The target is a hemerythrin-like domain-containing protein from Sphingomonadaceae. The site lies on two helical stretches, where a patch of alanines and leucines is bordered by glutamates, glutamines and arginines. The binder is a nanobody. All structures and outcomes here come from a prediction model, and none has been measured.

Target sequence: MIPEFCAEHRALEAQAASLLAIVSAPVPDAAAVAALRWQLAQSLLDHCQREDWLIYDRLLSSGDAIATNIAWRYRQDHGLIGPAFANYIAAWPVGRINRDWVRFRTETEALLAGLAQRIEREEQVLYTHVERILARHRSVA

Starting nanobody: QLQLVESGGGLVQAGGSMRLSCAASRNIVTFTMGWHRQAPGKQRELVAKIGHTSTSYADSVKGRFTISRDNTKNTVYLQMNSLKVEDTAVYYCAARAFFTRDDYWGQGTQVTVSS

Here is the predicted structure of the unmutated complex.
Amino acid sequence: MIPEFCAEHRALEAQAASLLAIVSAPVPDAAAVAALRWQLAQSLLDHCQREDWLIYDRLLSSGDAIATNIAWRYRQDHGLIGPAFANYIAAWPVGRINRDWVRFRTETEALLAGLAQRIEREEQVLYTHVERILARHRSVA
Amino acid sequence: QLQLVESGGGLVQAGGSMRLSCAASRNIVTFTMGWHRQAPGKQRELVAKIGHTSTSYADSVKGRFTISRDNTKNTVYLQMNSLKVEDTAVYYCAARAFFTRDDYWGQGTQVTVSS
């Protein structure tokens, strides 16, 4: 379970790196942005839904006060990423991307910094706690 | 790519304070930033690191040094208080691109702490 989520993070990171390469170029390429942005959004939503179902709901129902507190905090933070991506996509239709390339680059970098923060917190804190709790409670169904 | 230029080093008396700055040639919001140091005859060591959610410090500098970043100025700082002679070293700014894991280094700035 945790190794599979880390593999999903590596895939998200690769998609983010590709998007950063495109927006860092001096010439606008809104078509390449649209394709990668859509793929990244789908991959991120799928990843978040899997975390909600396989990790957060289990931690919240574990009866462990530490697990419940951690899950509740991270779930609140996770609830913000989906709306943030949707708002970013809605704010940047193709025409605006072509007109405001430098501003689009800056806002894309800010959004992806948020993704980096989420990945960092999940791997350094959340997943470490999940492994400890599941090892203690392996017979719980 | 990313160029890093340190400034603010020099001579300071023990017990004193100094602030180092690291200017980046581009936006650093997707980078993990840090400071390393190398004293004469010693291996380079991590001093402080600032990621997207956390900071970390070498045990020898905890409580005395503070790393911070100003992403609007593409600049990272190291505030050094209560300086000791053993803090004498060349201090290097470092950056790691979060998504590609590429590393970038500055040329370093000398800090000399006199007793």

Numbering is sequential along each chain, not by an antibody scheme. Mutations are always in the nanobody, and each design is built from and compared with the baseline, the best design so far.

What does H52F/T53S/F98Y do to the starting nanobody? In CDR2, His52 rests against the target's Ala116, Gln117 and Glu120, Thr53 meets Gln117 and Arg121, and both hydrogen-bond to Glu120. In CDR3, Phe98 contacts the target's Glu13, Ala116, Ile119 and Glu120.

The combination is computed to be favorable and becomes the baseline. Phe52 and Ser53 keep their predecessors' contacts, while Tyr98 gives up Ile119 and Glu120 but gains a hydrogen bond to Glu13. A hydroxyl paired with a carboxylate may explain the gain, though no mutation is isolated here.

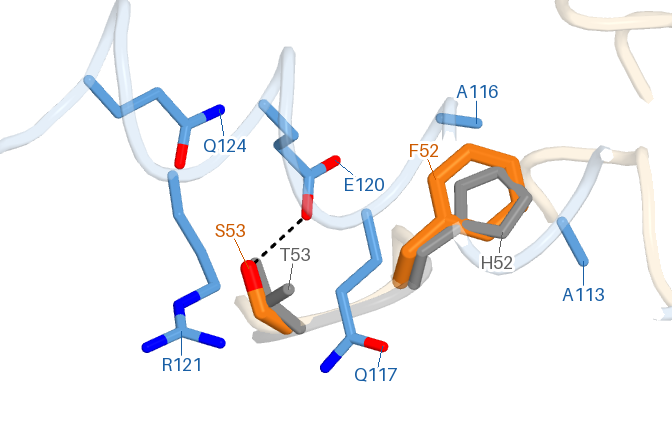
H52F/T53S near the target's Ala116, Gln117, Glu120 and Arg121, with old side chains gray, new ones orange and target residues blue. Only one of the repeated predictions is pictured each time, with dashes for its possible hydrogen bonds; the text goes by what most predictions agree on, which may be fewer bonds.

How does T32S/F52V/Y98S fare? Thr32 in CDR1 has no lasting contact with the target, Phe52 lies on the target's Ala116, Gln117 and Glu120, and Tyr98 bonds to Glu13.

It brings a large predicted loss, and the nanobody can no longer be placed reliably. Removing two aromatic rings probably leaves too little surface against the helices.

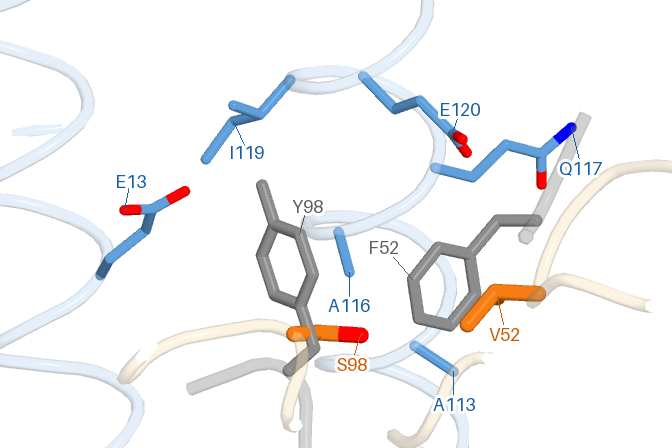
F52V/Y98S beside the target's Glu13, Ala116, Gln117 and Glu120.

What follows from V29I/G51R/Y98F? Val29 in CDR1 contacts the target's Glu109 and Ala113, Gly51 in CDR2 grazes Glu120, and Tyr98 meets Glu13 and Ala116.

This design is computed to be strongly unfavorable. Ile29 keeps the same partners and Arg51 forms a salt bridge with the target's Glu120, but the binder's Phe52 and Ser53 lose their hydrogen bonds to that glutamate. Phe98 also loses Glu13. The salt bridge appears to be poor compensation for the missing bonds.

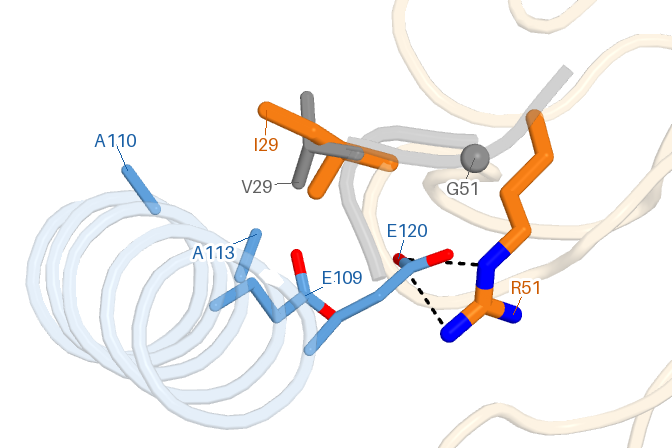
V29I/G51R with the target's Glu109, Ala113 and Glu120.

What does F52H do alone, returning histidine to the place where phenylalanine covers the target's Ala116, Gln117 and Glu120?

The prediction is essentially unchanged, and the baseline keeps Phe52. His52 retains those contacts and the backbone hydrogen bond to Glu120, adding a further bond to Glu120 and a contact with Ala113. Either flat ring seems to serve here.

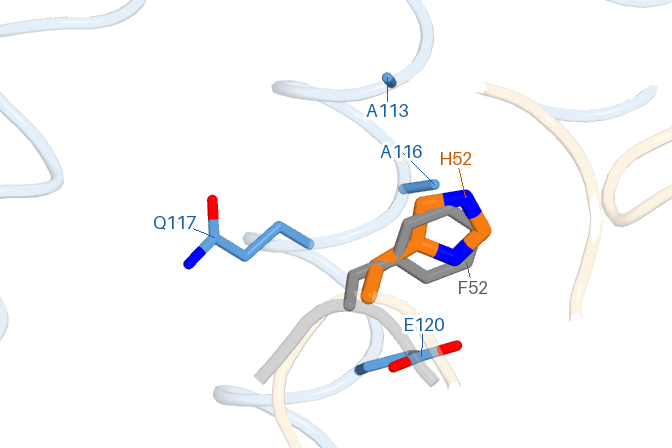
F52H among the target's Ala113, Ala116, Gln117 and Glu120.

How does Y98N compare, given that Tyr98 leans on the target's Glu13 and Ala116 and hydrogen-bonds to the former?

A large predicted loss results, with no dependable binding arrangement. Asparagine can donate hydrogen bonds, but it is probably too short to bridge the same gap and has no ring to lay against the helix.

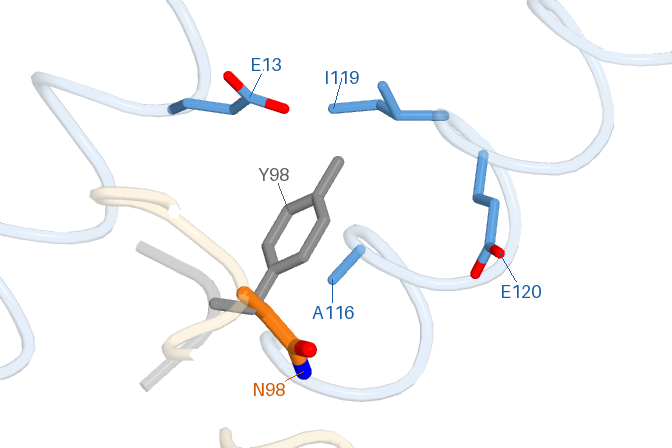
Y98N near the target's Glu13, Ala116, Ile119 and Glu120.

What happens with V29A/G51R/A97D? Val29 sits against the target's Glu109 and Ala113, Gly51 just reaches Glu120, and Ala97 in CDR3 has no consistent partner.

The set is computed to be unfavorable. Ala29 only skims its partners, and Asp97 brushes the target's Leu20. Arg51 again forms a salt bridge with Glu120, and again the binder's Phe52 and Ser53 lose their backbone hydrogen bonds to it. The binder's Asn27 also trades its hydrogen bond to Glu109 for simple contact. Thinner CDR1 packing and a disturbed CDR2 could both contribute.

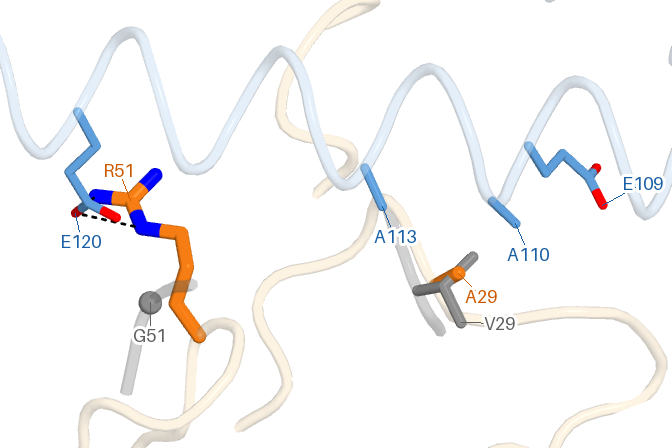
V29A/G51R beside the target's Glu109, Ala113 and Glu120.

What is the effect of Y98R, which puts a positive charge where tyrosine touches the target's Ala116 and bonds to Glu13?

The predicted loss is large, and the model finds no convincing placement. Although glutamates are nearby, a flexible charged chain apparently cannot stand in for the rigid ring.

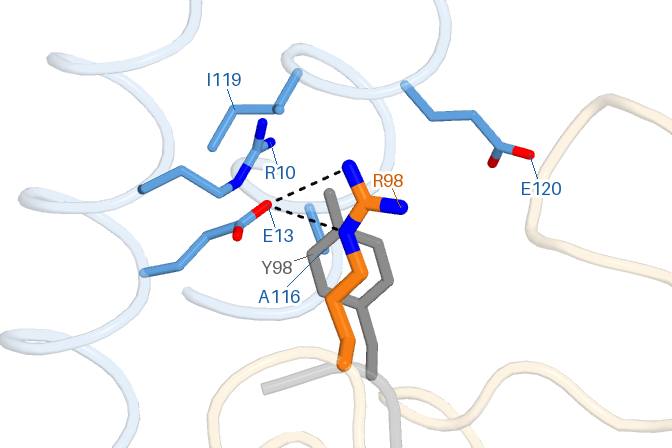
Y98R with the target's Arg10, Glu13, Ala116 and Glu120.

Where does T30M/S53K/F99Y lead? Thr30 in CDR1 touches the target's Glu109, Leu112 and Ala113, and Ser53 bonds to Glu120. Phe99 in CDR3 nestles among the target's Glu13, Ala16, Ala17, Leu20, Leu112 and Ala116.

It is computed to be highly unfavorable, leaving the complex's geometry uncertain. A hydroxyl at 99 may be costly in mostly nonpolar surroundings, methionine may crowd the surface, and lysine may be repelled by the target's Arg121. These possibilities cannot be separated.

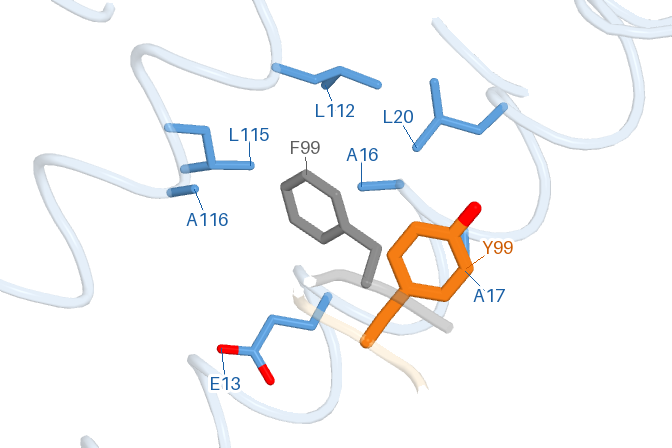
F99Y overlaid on the earlier design's pose, among the target's Ala16, Ala17, Leu20, Leu112 and Ala116.

How does G51S/F52V/A97D turn out? Gly51 lightly touches the target's Glu120, Phe52 covers Ala116, Gln117 and Glu120, and Ala97 makes no regular contact.

The result is a predicted loss. Ser51 gains a hydrogen bond to the target's Glu120, but Val52 loses that glutamate and the binder's Ser53 loses its backbone bond to it. Asp97 grazes the target's Leu20. Once more, a new bond from position 51 seems not to make up for those lost next door.

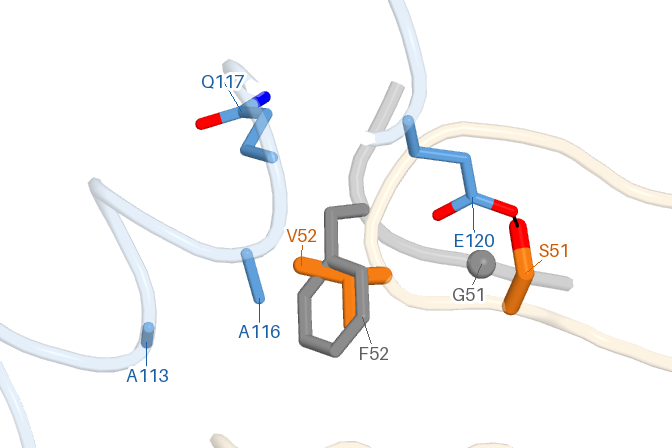
G51S/F52V near the target's Ala116, Gln117 and Glu120.

What about F52S/F99V/T100K? Phe52 lies against the target's Ala116, Gln117 and Glu120, Phe99 spans both helices around Leu20 and Leu112, and Thr100 in CDR3 skims Ala17.

Here there is a large predicted loss, and no trustworthy complex emerges. Shrinking both phenylalanines probably strips away much of the nonpolar packing, although the lysine may also play a part.

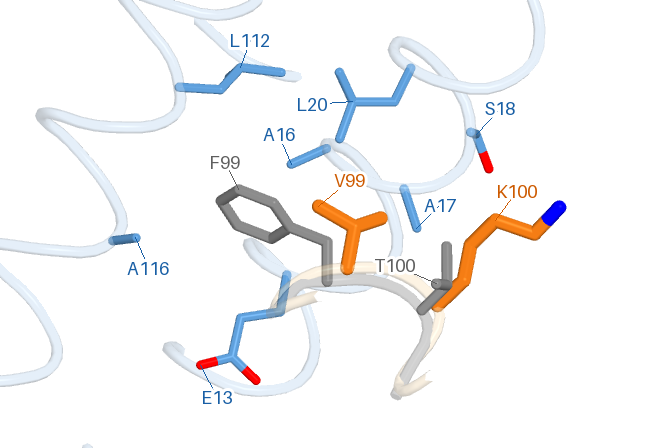
F99V/T100K with the target's Glu13, Ala17, Leu20 and Leu112.

What does S53W do, where serine touches the target's Gln117 and Arg121 and makes both backbone and side-chain hydrogen bonds with Glu120?

It is computed to be about neutral, so Ser53 stays. Trp53 keeps the packing partners and the backbone bond but lacks the side-chain bond. This suggests that the position has room to spare and the serine hydroxyl is dispensable.

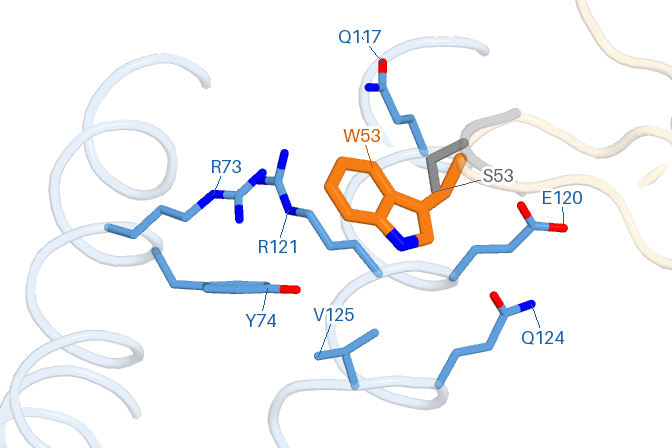
S53W beside the target's Gln117, Glu120, Arg121 and Gln124.

How does A97N fare, at a CDR3 position where alanine has no persistent contact with the target?

It yields a predicted gain and is carried into the baseline. Asn97 only brushes the target's Leu20, while the binder's Thr100 settles against Ala17. Both contacts also appeared in the unfavorable designs containing A97D, so they do not explain the gain by themselves. An effect on loop shape is possible.

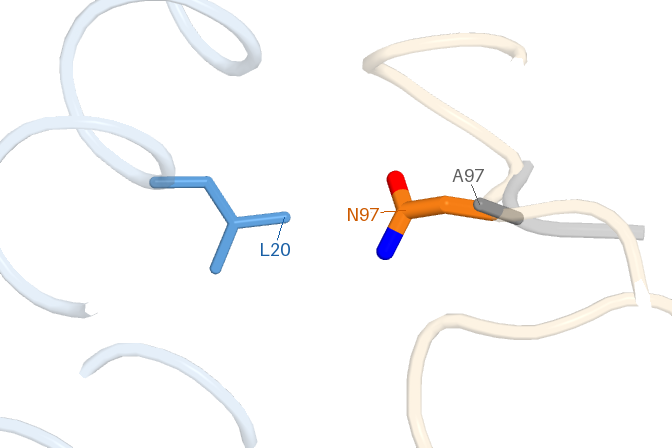
A97N next to the target's Leu20.

What comes of F52V/Y98L/D103K? Phe52 contacts the target's Ala116, Gln117 and Glu120, Tyr98 meets Glu13 and Ala116, and Asp103 in CDR3 has no stable partner on the target.

The design is computed to be very unfavorable, and its position on the target is unresolved. Valine and leucine are hydrophobic, but likely replace flat rings poorly, and leucine's side chain cannot hydrogen-bond. The share due to the charge reversal is unknown.

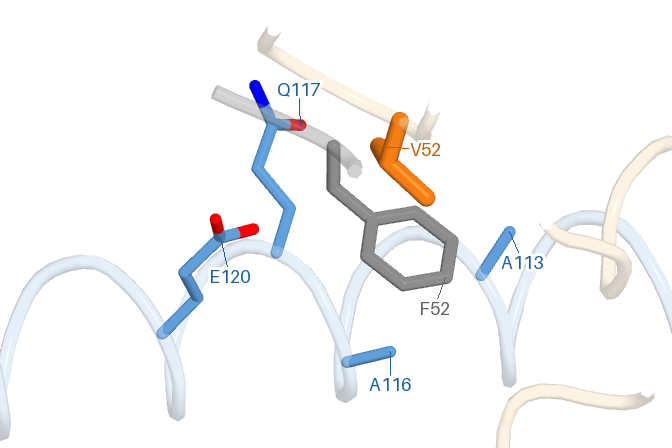
F52V among the target's Ala113, Ala116, Gln117 and Glu120.

With Asn97 now in the binder, what does F52H do where phenylalanine rests on the target's Ala116, Gln117 and Glu120?

The prediction hardly moves, and Phe52 remains. His52 keeps the backbone bond to the target's Glu120, adds a second hydrogen bond to it and reaches Ala113. As before, the two rings look interchangeable.

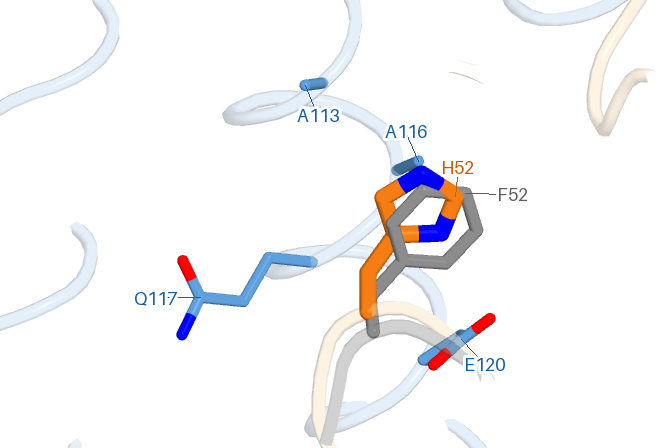
F52H near the target's Ala113, Ala116, Gln117 and Glu120.

What results from F52I/Y98S/D103Y? Phe52 sits on the target's Ala116, Gln117 and Glu120, Tyr98 bonds to Glu13, and Asp103 makes no sustained contact.

The outcome is a large predicted loss, without a credible docking arrangement. Removing the ring at 98 is the likeliest cause, since Y98N and Y98R each had this effect alone, but the other mutations may add to it.

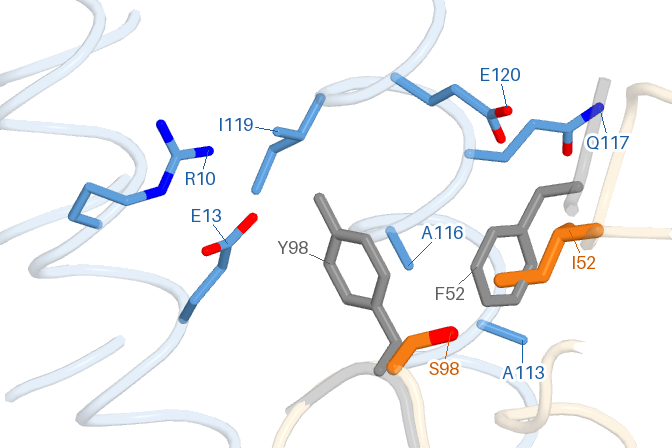
F52I/Y98S with the target's Glu13, Ala116, Gln117 and Glu120.

The best design overall carries H52F/T53S/A97N/F98Y. It shows a large predicted gain over the start, and its interface is modelled with moderate confidence.

Final nanobody: QLQLVESGGGLVQAGGSMRLSCAASRNIVTFTMGWHRQAPGKQRELVAKIGFSSTSYADSVKGRFTISRDNTKNTVYLQMNSLKVEDTAVYYCAARNYFTRDDYWGQGTQVTVSS

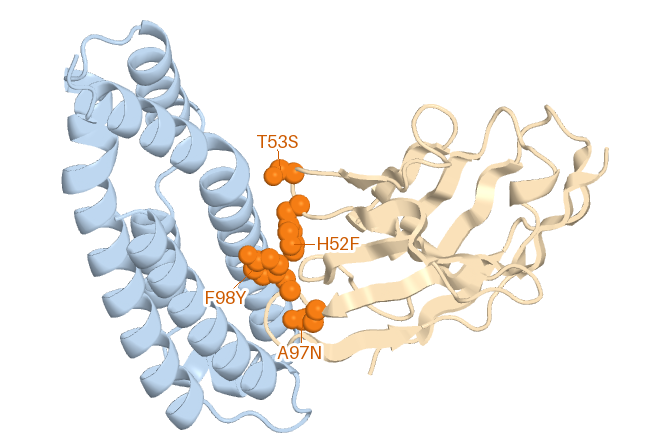
The whole final complex, with the target pale blue, the binder pale orange and side chains that differ from the start as orange spheres.

Against this target, the predictions favor two aromatic residues in CDR3: Tyr98, which hydrogen-bonds to the target's Glu13, and Phe99, which fills the alanine and leucine patch between the helices, though it was never varied alone. Beside them, asparagine is preferred to alanine at 97. In CDR2, they favor phenylalanine or histidine at 52 and intact backbone hydrogen bonds between positions 52 and 53 and the target's Glu120, with either serine or tryptophan at 53. In CDR1, Val29 and Thr30 cover the target's Glu109 and Ala113, while the binder's Arg26 and Asn27 make polar contacts with that glutamate.

The clearest thing to avoid is a nonaromatic residue at binder position 98. Designs that enlarge Gly51, remove the ring at 52 or replace Phe99 are also computed to be unfavorable, though always alongside other mutations. A new salt bridge or hydrogen bond to the target's Glu120 brings no predicted gain in designs that lose existing backbone bonds to it.